# Shaping a minibinder for DNA polymerase III subunit chi

The target is subunit chi of DNA polymerase III from Gammaproteobacteria, part of the bacterial DNA replication machinery. Its binding site spans helices, strands and loops, mixing aromatic side chains with lysines and arginines.

Target sequence: MPAEAQAAQARHWFYLVPGADDERRFHTAAKLAEKAWRQGHRICICCNDEAQAQRMDDVLWSFRPDAFIPHRILADNGMTCIEPVGIQWVDPSPADWQTVIVLGAWLPGSADQFERLALIANDDPTVLQQARKQYRQLEALGITPKVHDTRKTQSR

Starting minibinder, 89 residues: LLRLLRRLFRLLAKRKISFEEFLRKARENGLSYRPVALKNTDFGEIDEDDEDGSEETNVHLMLAMAPPGTTEEEVRRVIREEEEEEAAQ

Predicted structure:
């Protein structure tokens, strides 16, 4: 019997986390990268700039106190990344990465070509507006991201 | 050999060596990194109360580096034995 039409996991996700600062958003990015890595993927975390990348790097170093997710900040285009997680502020290539996690202000140009892509928003109006624009850009490509609102699990 | 791999991993986790150095030292003992899929977990689901991720991350990296045929149980046993040895010091 063939797999259900939904047997393959959704490729595009929109996460809404509580708070207006970046702690929950970046922690969610770390959790997603860890899950994708355990599934055999290489993950690129896309940031606005070097400063955001450095903050995300700090989170990955401290995320699991007795464990380590191999990762690297990729400061130069064309820099080789042997680690399974890369953090950069330029568009990732689908040839190099299976999972993309978007923390920055723009949707990567090849967003429909990755095996998985996640948008992460919170209650910060600028972050939310950027993520909604990215959601609409995916819709313009014929993609409807699956929404995961983690605030619903905490509302009780 | 698993104990050596665990000790290298602890150095990596404490920032005493880089991931490149970790891979190089492991390769000197015939071990190479290969991606594995340990869990069929839905990518999109996140449990905010999941507290056991450190062990699973440790097990995953060790299995990705261990010789073919190494079981998850063997890896967990090595980790447990080293923790017990440290507690007894």

Every structure and binding outcome here is computed, not measured. Each mutant is built on the current lead and compared with it. Mutated positions belong to the binder, and the residues they touch belong to the target.

## p.Pro35Arg + p.Phe43Trp + p.Glu48Arg

Phe43 sits in the binder's long loop and packs into a pocket lined by Trp13, Leu32, Ala36, Thr99 and Arg116. In the same loop, Pro35 grazes Gly40 and Glu48 makes only glancing contacts.

Under this mutant, interaction with the target is predicted to be favoured, and it becomes the lead. Trp43 reaches Leu117 and Ala118 and hydrogen-bonds to Leu32's backbone. Arg35 bonds to Gly40's backbone, while Arg48 finds no steady partner. Better pocket filling is plausible, though the three mutations share the credit.

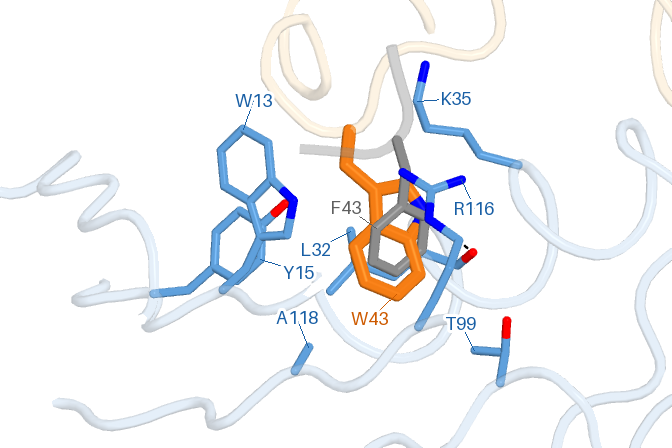
p.Phe43Trp among target Trp13, Leu32, Arg116 and Ala118, with the old side chain gray, the new one orange and target residues blue. Throughout, dashed lines are the polar contacts of just the one model drawn; the discussion ignores those that don't recur across predictions.

## p.Leu12Val + p.Asp49Phe

Leu12, in the first helix, rests on Phe68. Asp49, in the loop, forms a salt bridge with Lys35.

The predicted effect is that binding gets much weaker. No reliable bound structure emerges, so shortened packing and the lost charge are only suspects.

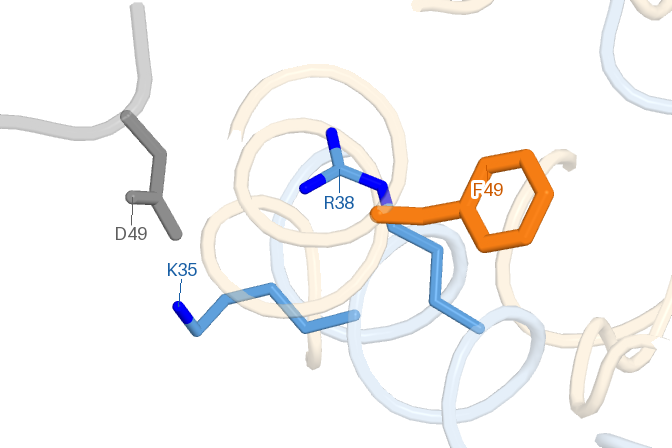
p.Asp49Phe laid onto the earlier pose, with target Lys35 and Arg38.

## p.Lys39Glu

Lys39, in the loop, has no lasting target contact.

I'd call this a predicted winner, and it is carried forward. Glu39 forms a salt bridge and a backbone hydrogen bond with Arg38, and packs on Lys35 and Gln39. Turning a positive charge negative probably suits this basic patch.

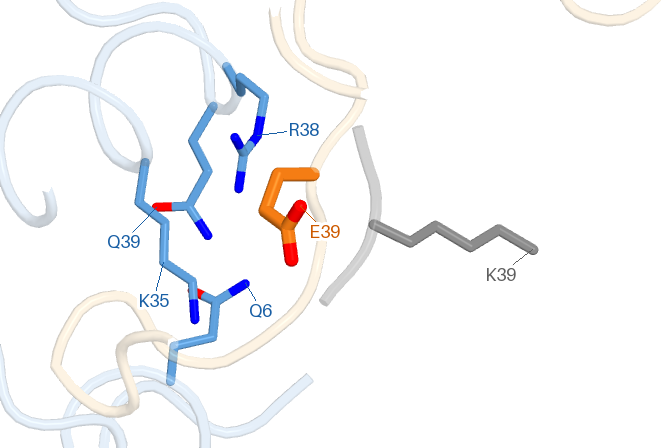
p.Lys39Glu with target Lys35, Arg38 and Gln39.

## p.His60Lys + p.Leu61Ile

Both residues sit in the third helix, against Trp37. His60 also hydrogen-bonds to Trp37's backbone and packs on Arg38.

With these in place, predicted binding is weaker than the current lead's. Both replacements keep the packing, but Lys60 loses the hydrogen bond and puts a positive charge beside Arg38, either of which may hurt.

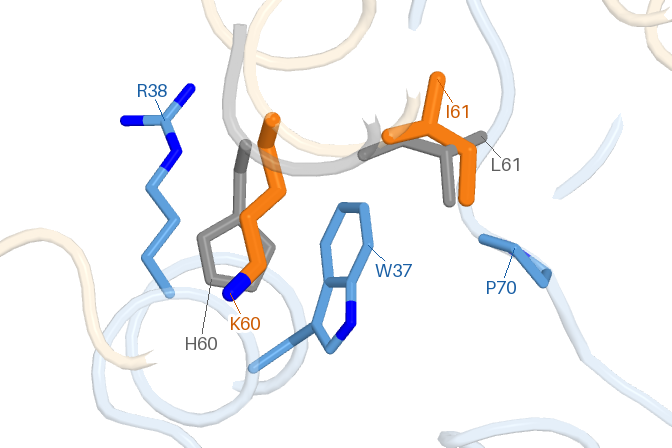
p.His60Lys + p.Leu61Ile with target Trp37, Arg38 and Pro70.

## p.Leu11Asp + p.Trp43Phe + p.Glu56Tyr

Leu11, in the first helix, has no steady partner. Trp43 fills the pocket, and Glu56, in the third helix, leans on Arg38.

The modelled interaction suffers badly. Asp11 stays unengaged and Tyr56 still meets Arg38, but Phe43 loses Thr99, Leu117, Ala118 and the bond to Leu32. A poorly filled pocket may be part of the cost.

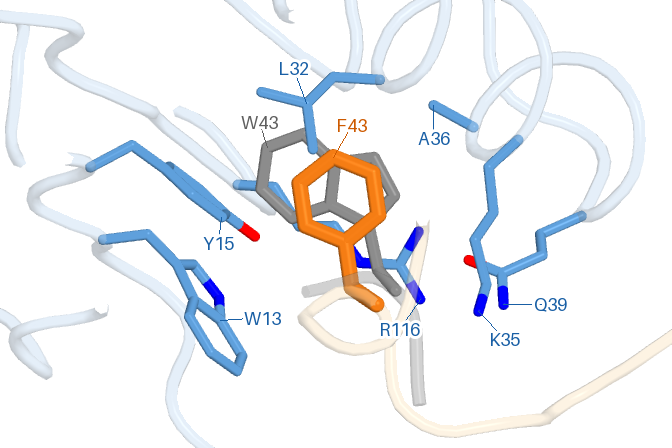
p.Trp43Phe with target Trp13, Leu32, Lys35 and Arg116.

## p.Asp42Met + p.Trp43Tyr

Asp42, next to the pocket-filling Trp43, packs on Gln9 and bonds to Lys35 through its backbone.

Binding is predicted to be strongly disfavoured. Met42 only brushes Ala7 and Ala8. Tyr43 gains a backbone bond to Tyr15 but packs only on Trp13 and Leu32, suggesting that it is a poor substitute for tryptophan.

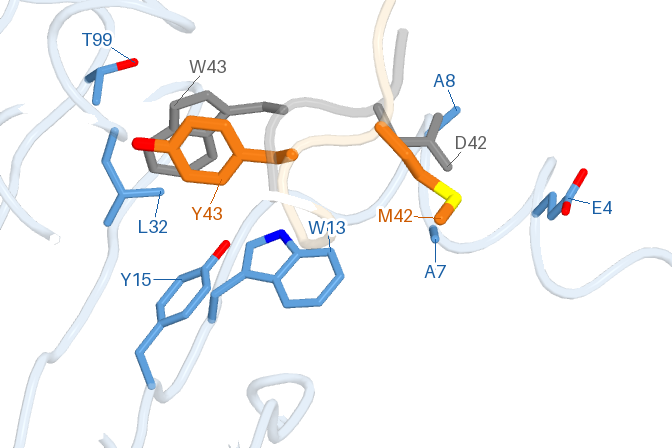
p.Asp42Met + p.Trp43Tyr with target Ala7, Ala8, Trp13, Tyr15 and Leu32.

## p.Tyr33Trp + p.Ser54Ala

Loop residue Tyr33 hydrogen-bonds to Trp37. Ser54, at the start of the third helix, touches Asp66.

The predicted effect is that binding gets weaker. Trp33 hardly reaches Trp37, and Ala54 shifts to Arg64. Losing tyrosine's hydroxyl is one reasonable explanation.

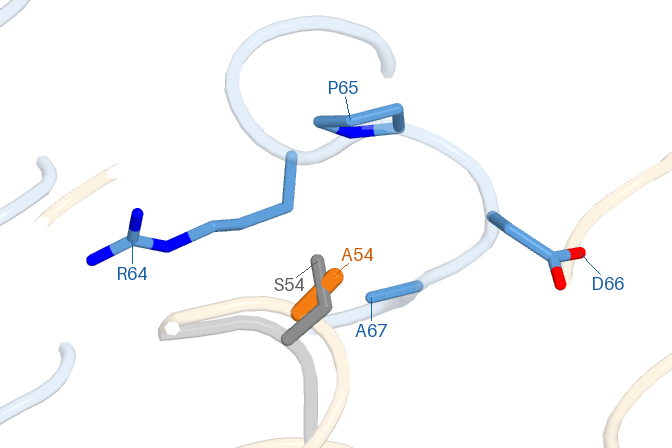
p.Ser54Ala with target Arg64, Pro65, Asp66 and Ala67.

## p.Gly53Gln + p.Glu56Leu + p.Leu61Met

Gly53, just before the third helix, skims Glu34, Arg38 and Arg64. Glu56 packs on Arg38, and Leu61 on Trp37.

I'd call this a winner for predicted binding, and it takes the lead. Gln53 hydrogen-bonds to Arg38 and packs on Arg64, Leu56 stays on Arg38, and Met61 extends to Pro70. The added reach at 53 and 61 may outweigh the contacts that binder Glu39 loses.

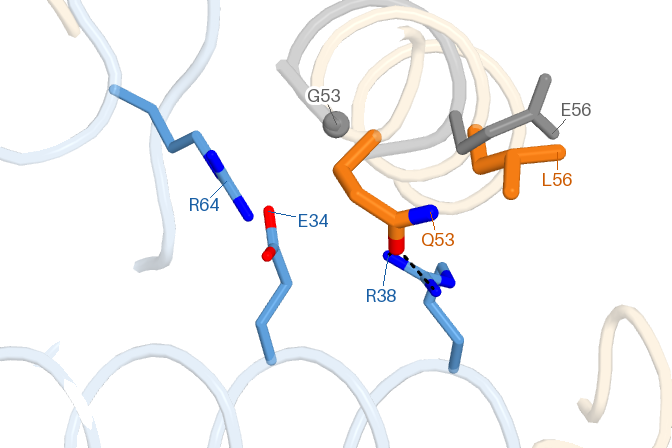
p.Gly53Gln + p.Glu56Leu with target Glu34, Arg38 and Arg64.

## p.Asp47Lys + p.Asp50Tyr + p.Leu56Met

In the loop, Asp47 lies loosely near Lys31 and Asp50 forms a salt bridge with it. Leu56 rests on Arg38.

With these in place, computed binding is far weaker than the lead's, and no convincing pose remains. Removing two acids and adding a lysine near a basic surface is a plausible cause.

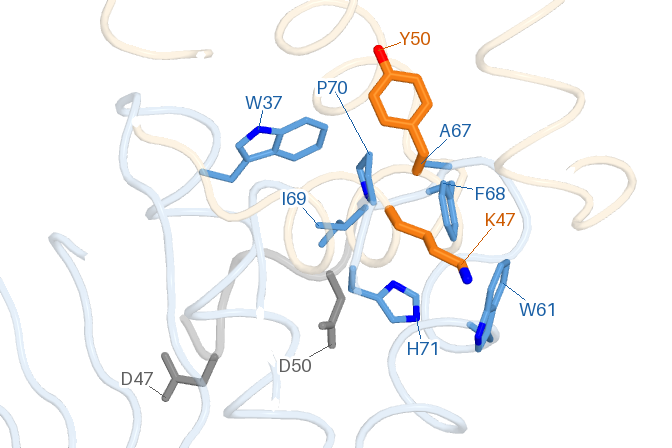
p.Asp47Lys + p.Asp50Tyr laid onto the earlier pose, with target Trp37, Trp61, Phe68 and Pro70.

## p.Arg15Tyr + p.Tyr33Val + p.Asn40Arg

All three are loop residues. Arg15 packs on Trp61, Tyr33 bonds to Trp37, and Asn40 grazes Gln39.

The predicted interaction suffers greatly. None of the replacements holds a steady contact. Binder Lys16 moves onto Trp61, apparently without making up for the losses.

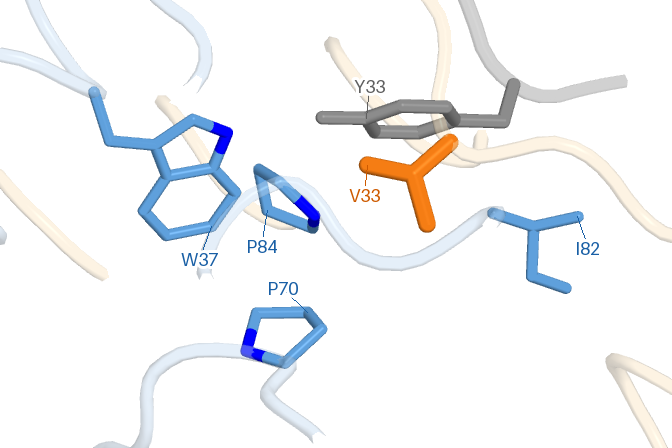
p.Tyr33Val with target Trp37, Pro70, Ile82 and Pro84.

## p.Leu12Lys + p.Asp49Asn

Leu12 packs on Phe68, while Asp49 only brushes Lys35 in this lead.

The interaction is expected to be disfavoured. Lys12 keeps Phe68 and adds Trp61, and Asn49 has no stable partner. These contacts don't explain the drop, though the added positive charge might.

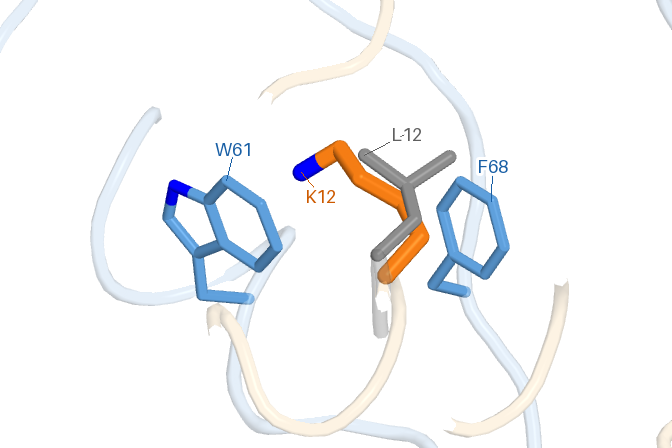
p.Leu12Lys with target Trp61 and Phe68.

## p.Met61Tyr

Met61 spans Trp37 and Pro70.

The computed effect is that binding weakens. Tyr61 keeps Trp37 but loses Pro70, suggesting that a flexible chain fits here better than a rigid ring.

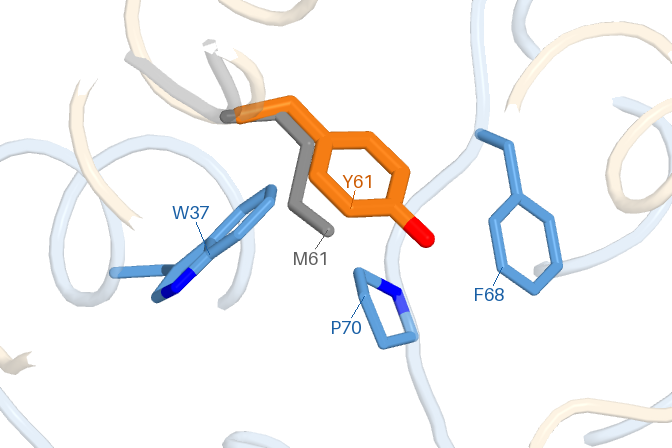
p.Met61Tyr with target Trp37, Phe68 and Pro70.

## p.Ala13Val + p.Asp47Glu

Ala13, in the first helix, touches Phe68. Asp47 makes only fleeting contacts, including Lys31.

I'd call this pair a predicted winner, and both mutations stay. Val13 packs on Asp66 and Ala67, and Glu47's backbone bonds to Lys31. Binder Arg15 also gains bonds to the backbones of Trp61 and Ala67, so the benefit may be partly indirect.

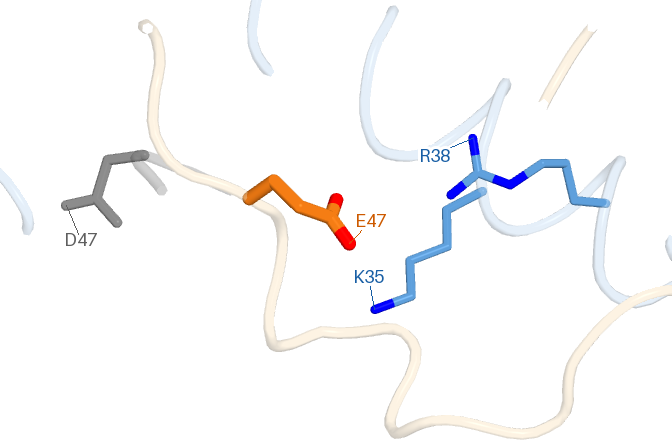
p.Asp47Glu with target Lys35 and Arg38, the old binder laid onto the new pose.

## p.Asp49Glu

Asp49 now forms salt bridges with Arg24 and Lys31.

With glutamate in place, modelled binding is weaker than the lead's. Glu49 keeps only Arg24, and binder Arg15 loses its hydrogen bonds. The charge is unchanged, so side-chain length appears to matter.

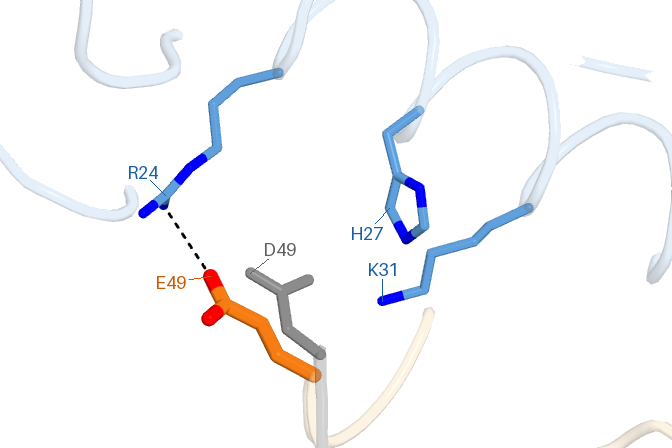
p.Asp49Glu with target Arg24, His27 and Lys31.

## p.Tyr33Glu + p.Asp52Leu + p.Leu56Met

Tyr33 bonds to Trp37 and Leu56 packs on Arg38. Loop residue Asp52 pairs with Arg64, close to the like-charged Asp66.

The computed interaction suffers severely, leaving no trustworthy pose. The tyrosine and the salt bridge go together, so their effects cannot be separated.

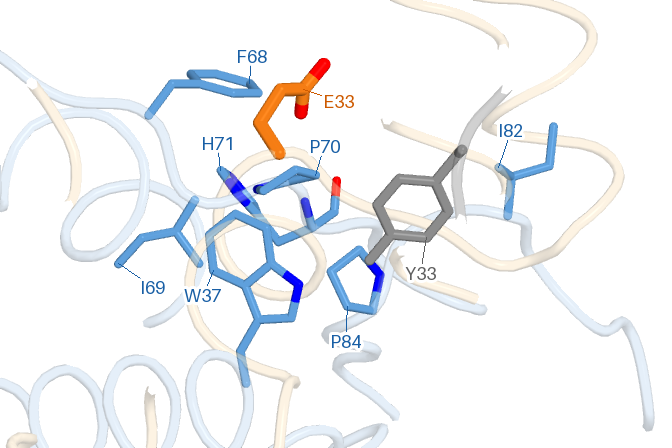
p.Tyr33Glu laid onto the earlier pose, with target Trp37, Pro70, Ile82 and Pro84.

## p.Trp43Phe + p.His60Asn

Trp43 occupies the pocket, while His60 holds Trp37 and Arg38.

Binding is predicted to be disfavoured. Phe43 gives up Thr99, Leu117, Ala118 and the Leu32 bond, and Asn60 lets go of Trp37. Both smaller side chains may contribute.

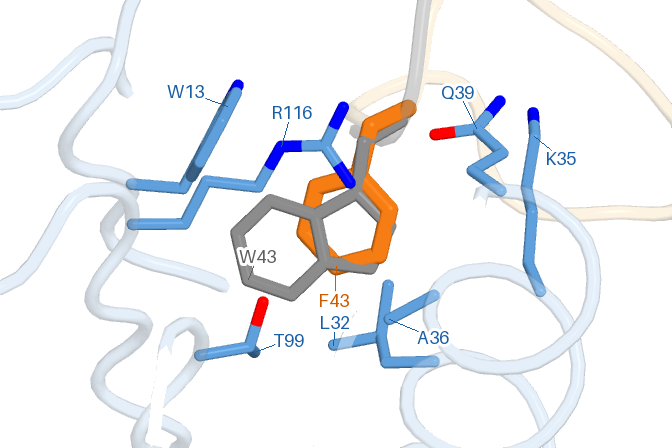
p.Trp43Phe with target Trp13, Leu32, Thr99 and Arg116.

## p.Trp43Phe + p.Gln53Gly

Trp43 reaches across the pocket to Leu117, and Gln53 packs on Arg64.

The predicted effect is that binding weakens. Phe43 keeps Thr99 and Ala118 this time, but lacks Lys35, Leu117 and the Leu32 bond, which needs tryptophan's ring NH. Gly53 barely meets Arg64, and binder Asp52 loses its salt bridge there. Either site could be responsible.

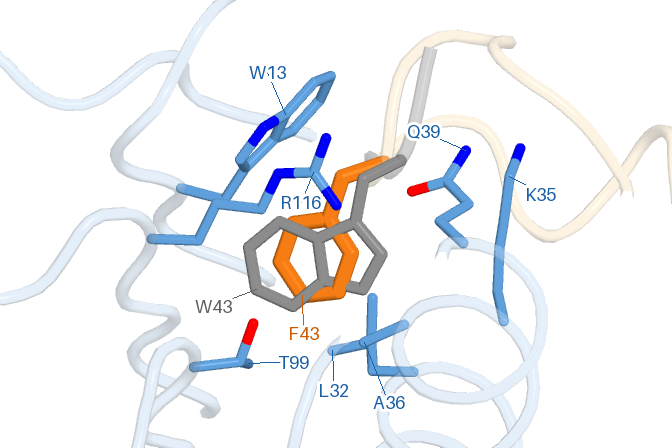
p.Trp43Phe with target Trp13, Leu32, Ala36 and Thr99.

## p.Leu12Asp + p.Gln53Leu

Leu12 lies against Phe68, and Gln53 against Arg64.

I'd call this a predicted loser. Leu53 still packs on Arg64, but Asp12 leaves Phe68 and binder Arg15 loses its hold on Trp61 and Ala67. A short acid probably suits this aromatic patch poorly.

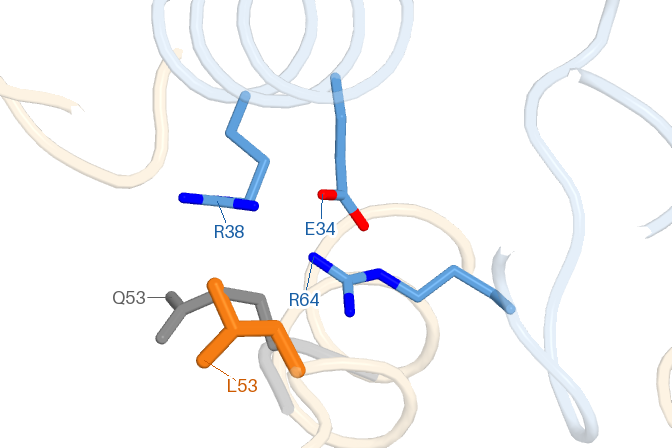
p.Gln53Leu with target Glu34, Arg38 and Arg64.

## The final design

The best design carries p.Ala13Val + p.Pro35Arg + p.Lys39Glu + p.Phe43Trp + p.Asp47Glu + p.Glu48Arg + p.Gly53Gln + p.Glu56Leu + p.Leu61Met. Its predicted binding is far better than the starting design's, with a confidently modelled interface.

Final sequence: LLRLLRRLFRLLVKRKISFEEFLRKARENGLSYRRVALENTDWGEIERDDEDQSELTNVHMMLAMAPPGTTEEEVRRVIREEEEEEAAQ

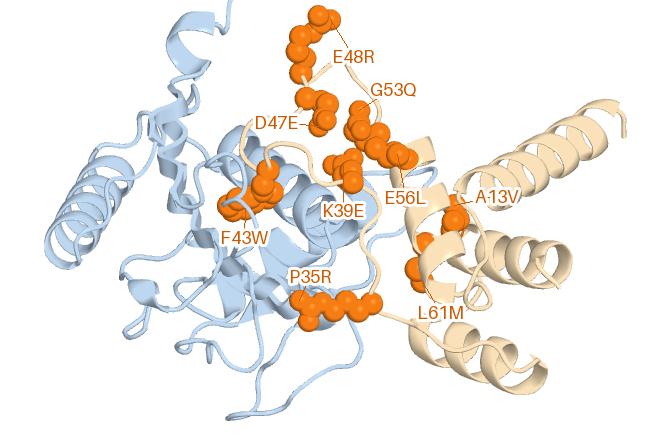
The whole final complex, with the target pale blue, the binder pale orange and side chains that differ from the start as orange spheres.

## What this target wants

The predictions favour tryptophan at binder position 43, filling the pocket around target Trp13, Leu32 and Leu117. Every mutant with a smaller ring there fares worse, although each carries other mutations too.

They also favour an acidic loop, with binder Glu39 facing target Arg38 and the short Asp49 between target Arg24 and Lys31. Around target Trp37, the preferred binder residues are hydrogen-bonding Tyr33 and His60 and flexible Met61. Binder Leu12, Val13 and Arg15 cover the target's Trp61 to Phe68 stretch, while Asp52 and Gln53 meet its Arg64.

The computed results argue against shrinking residue 43, stripping acids from the loop, replacing Tyr33 or His60, putting a charge at 12 or placing tyrosine at 61. Only the effects of p.Lys39Glu, p.Met61Tyr and p.Asp49Glu are isolated, and the other preferences are inferred from combined mutations.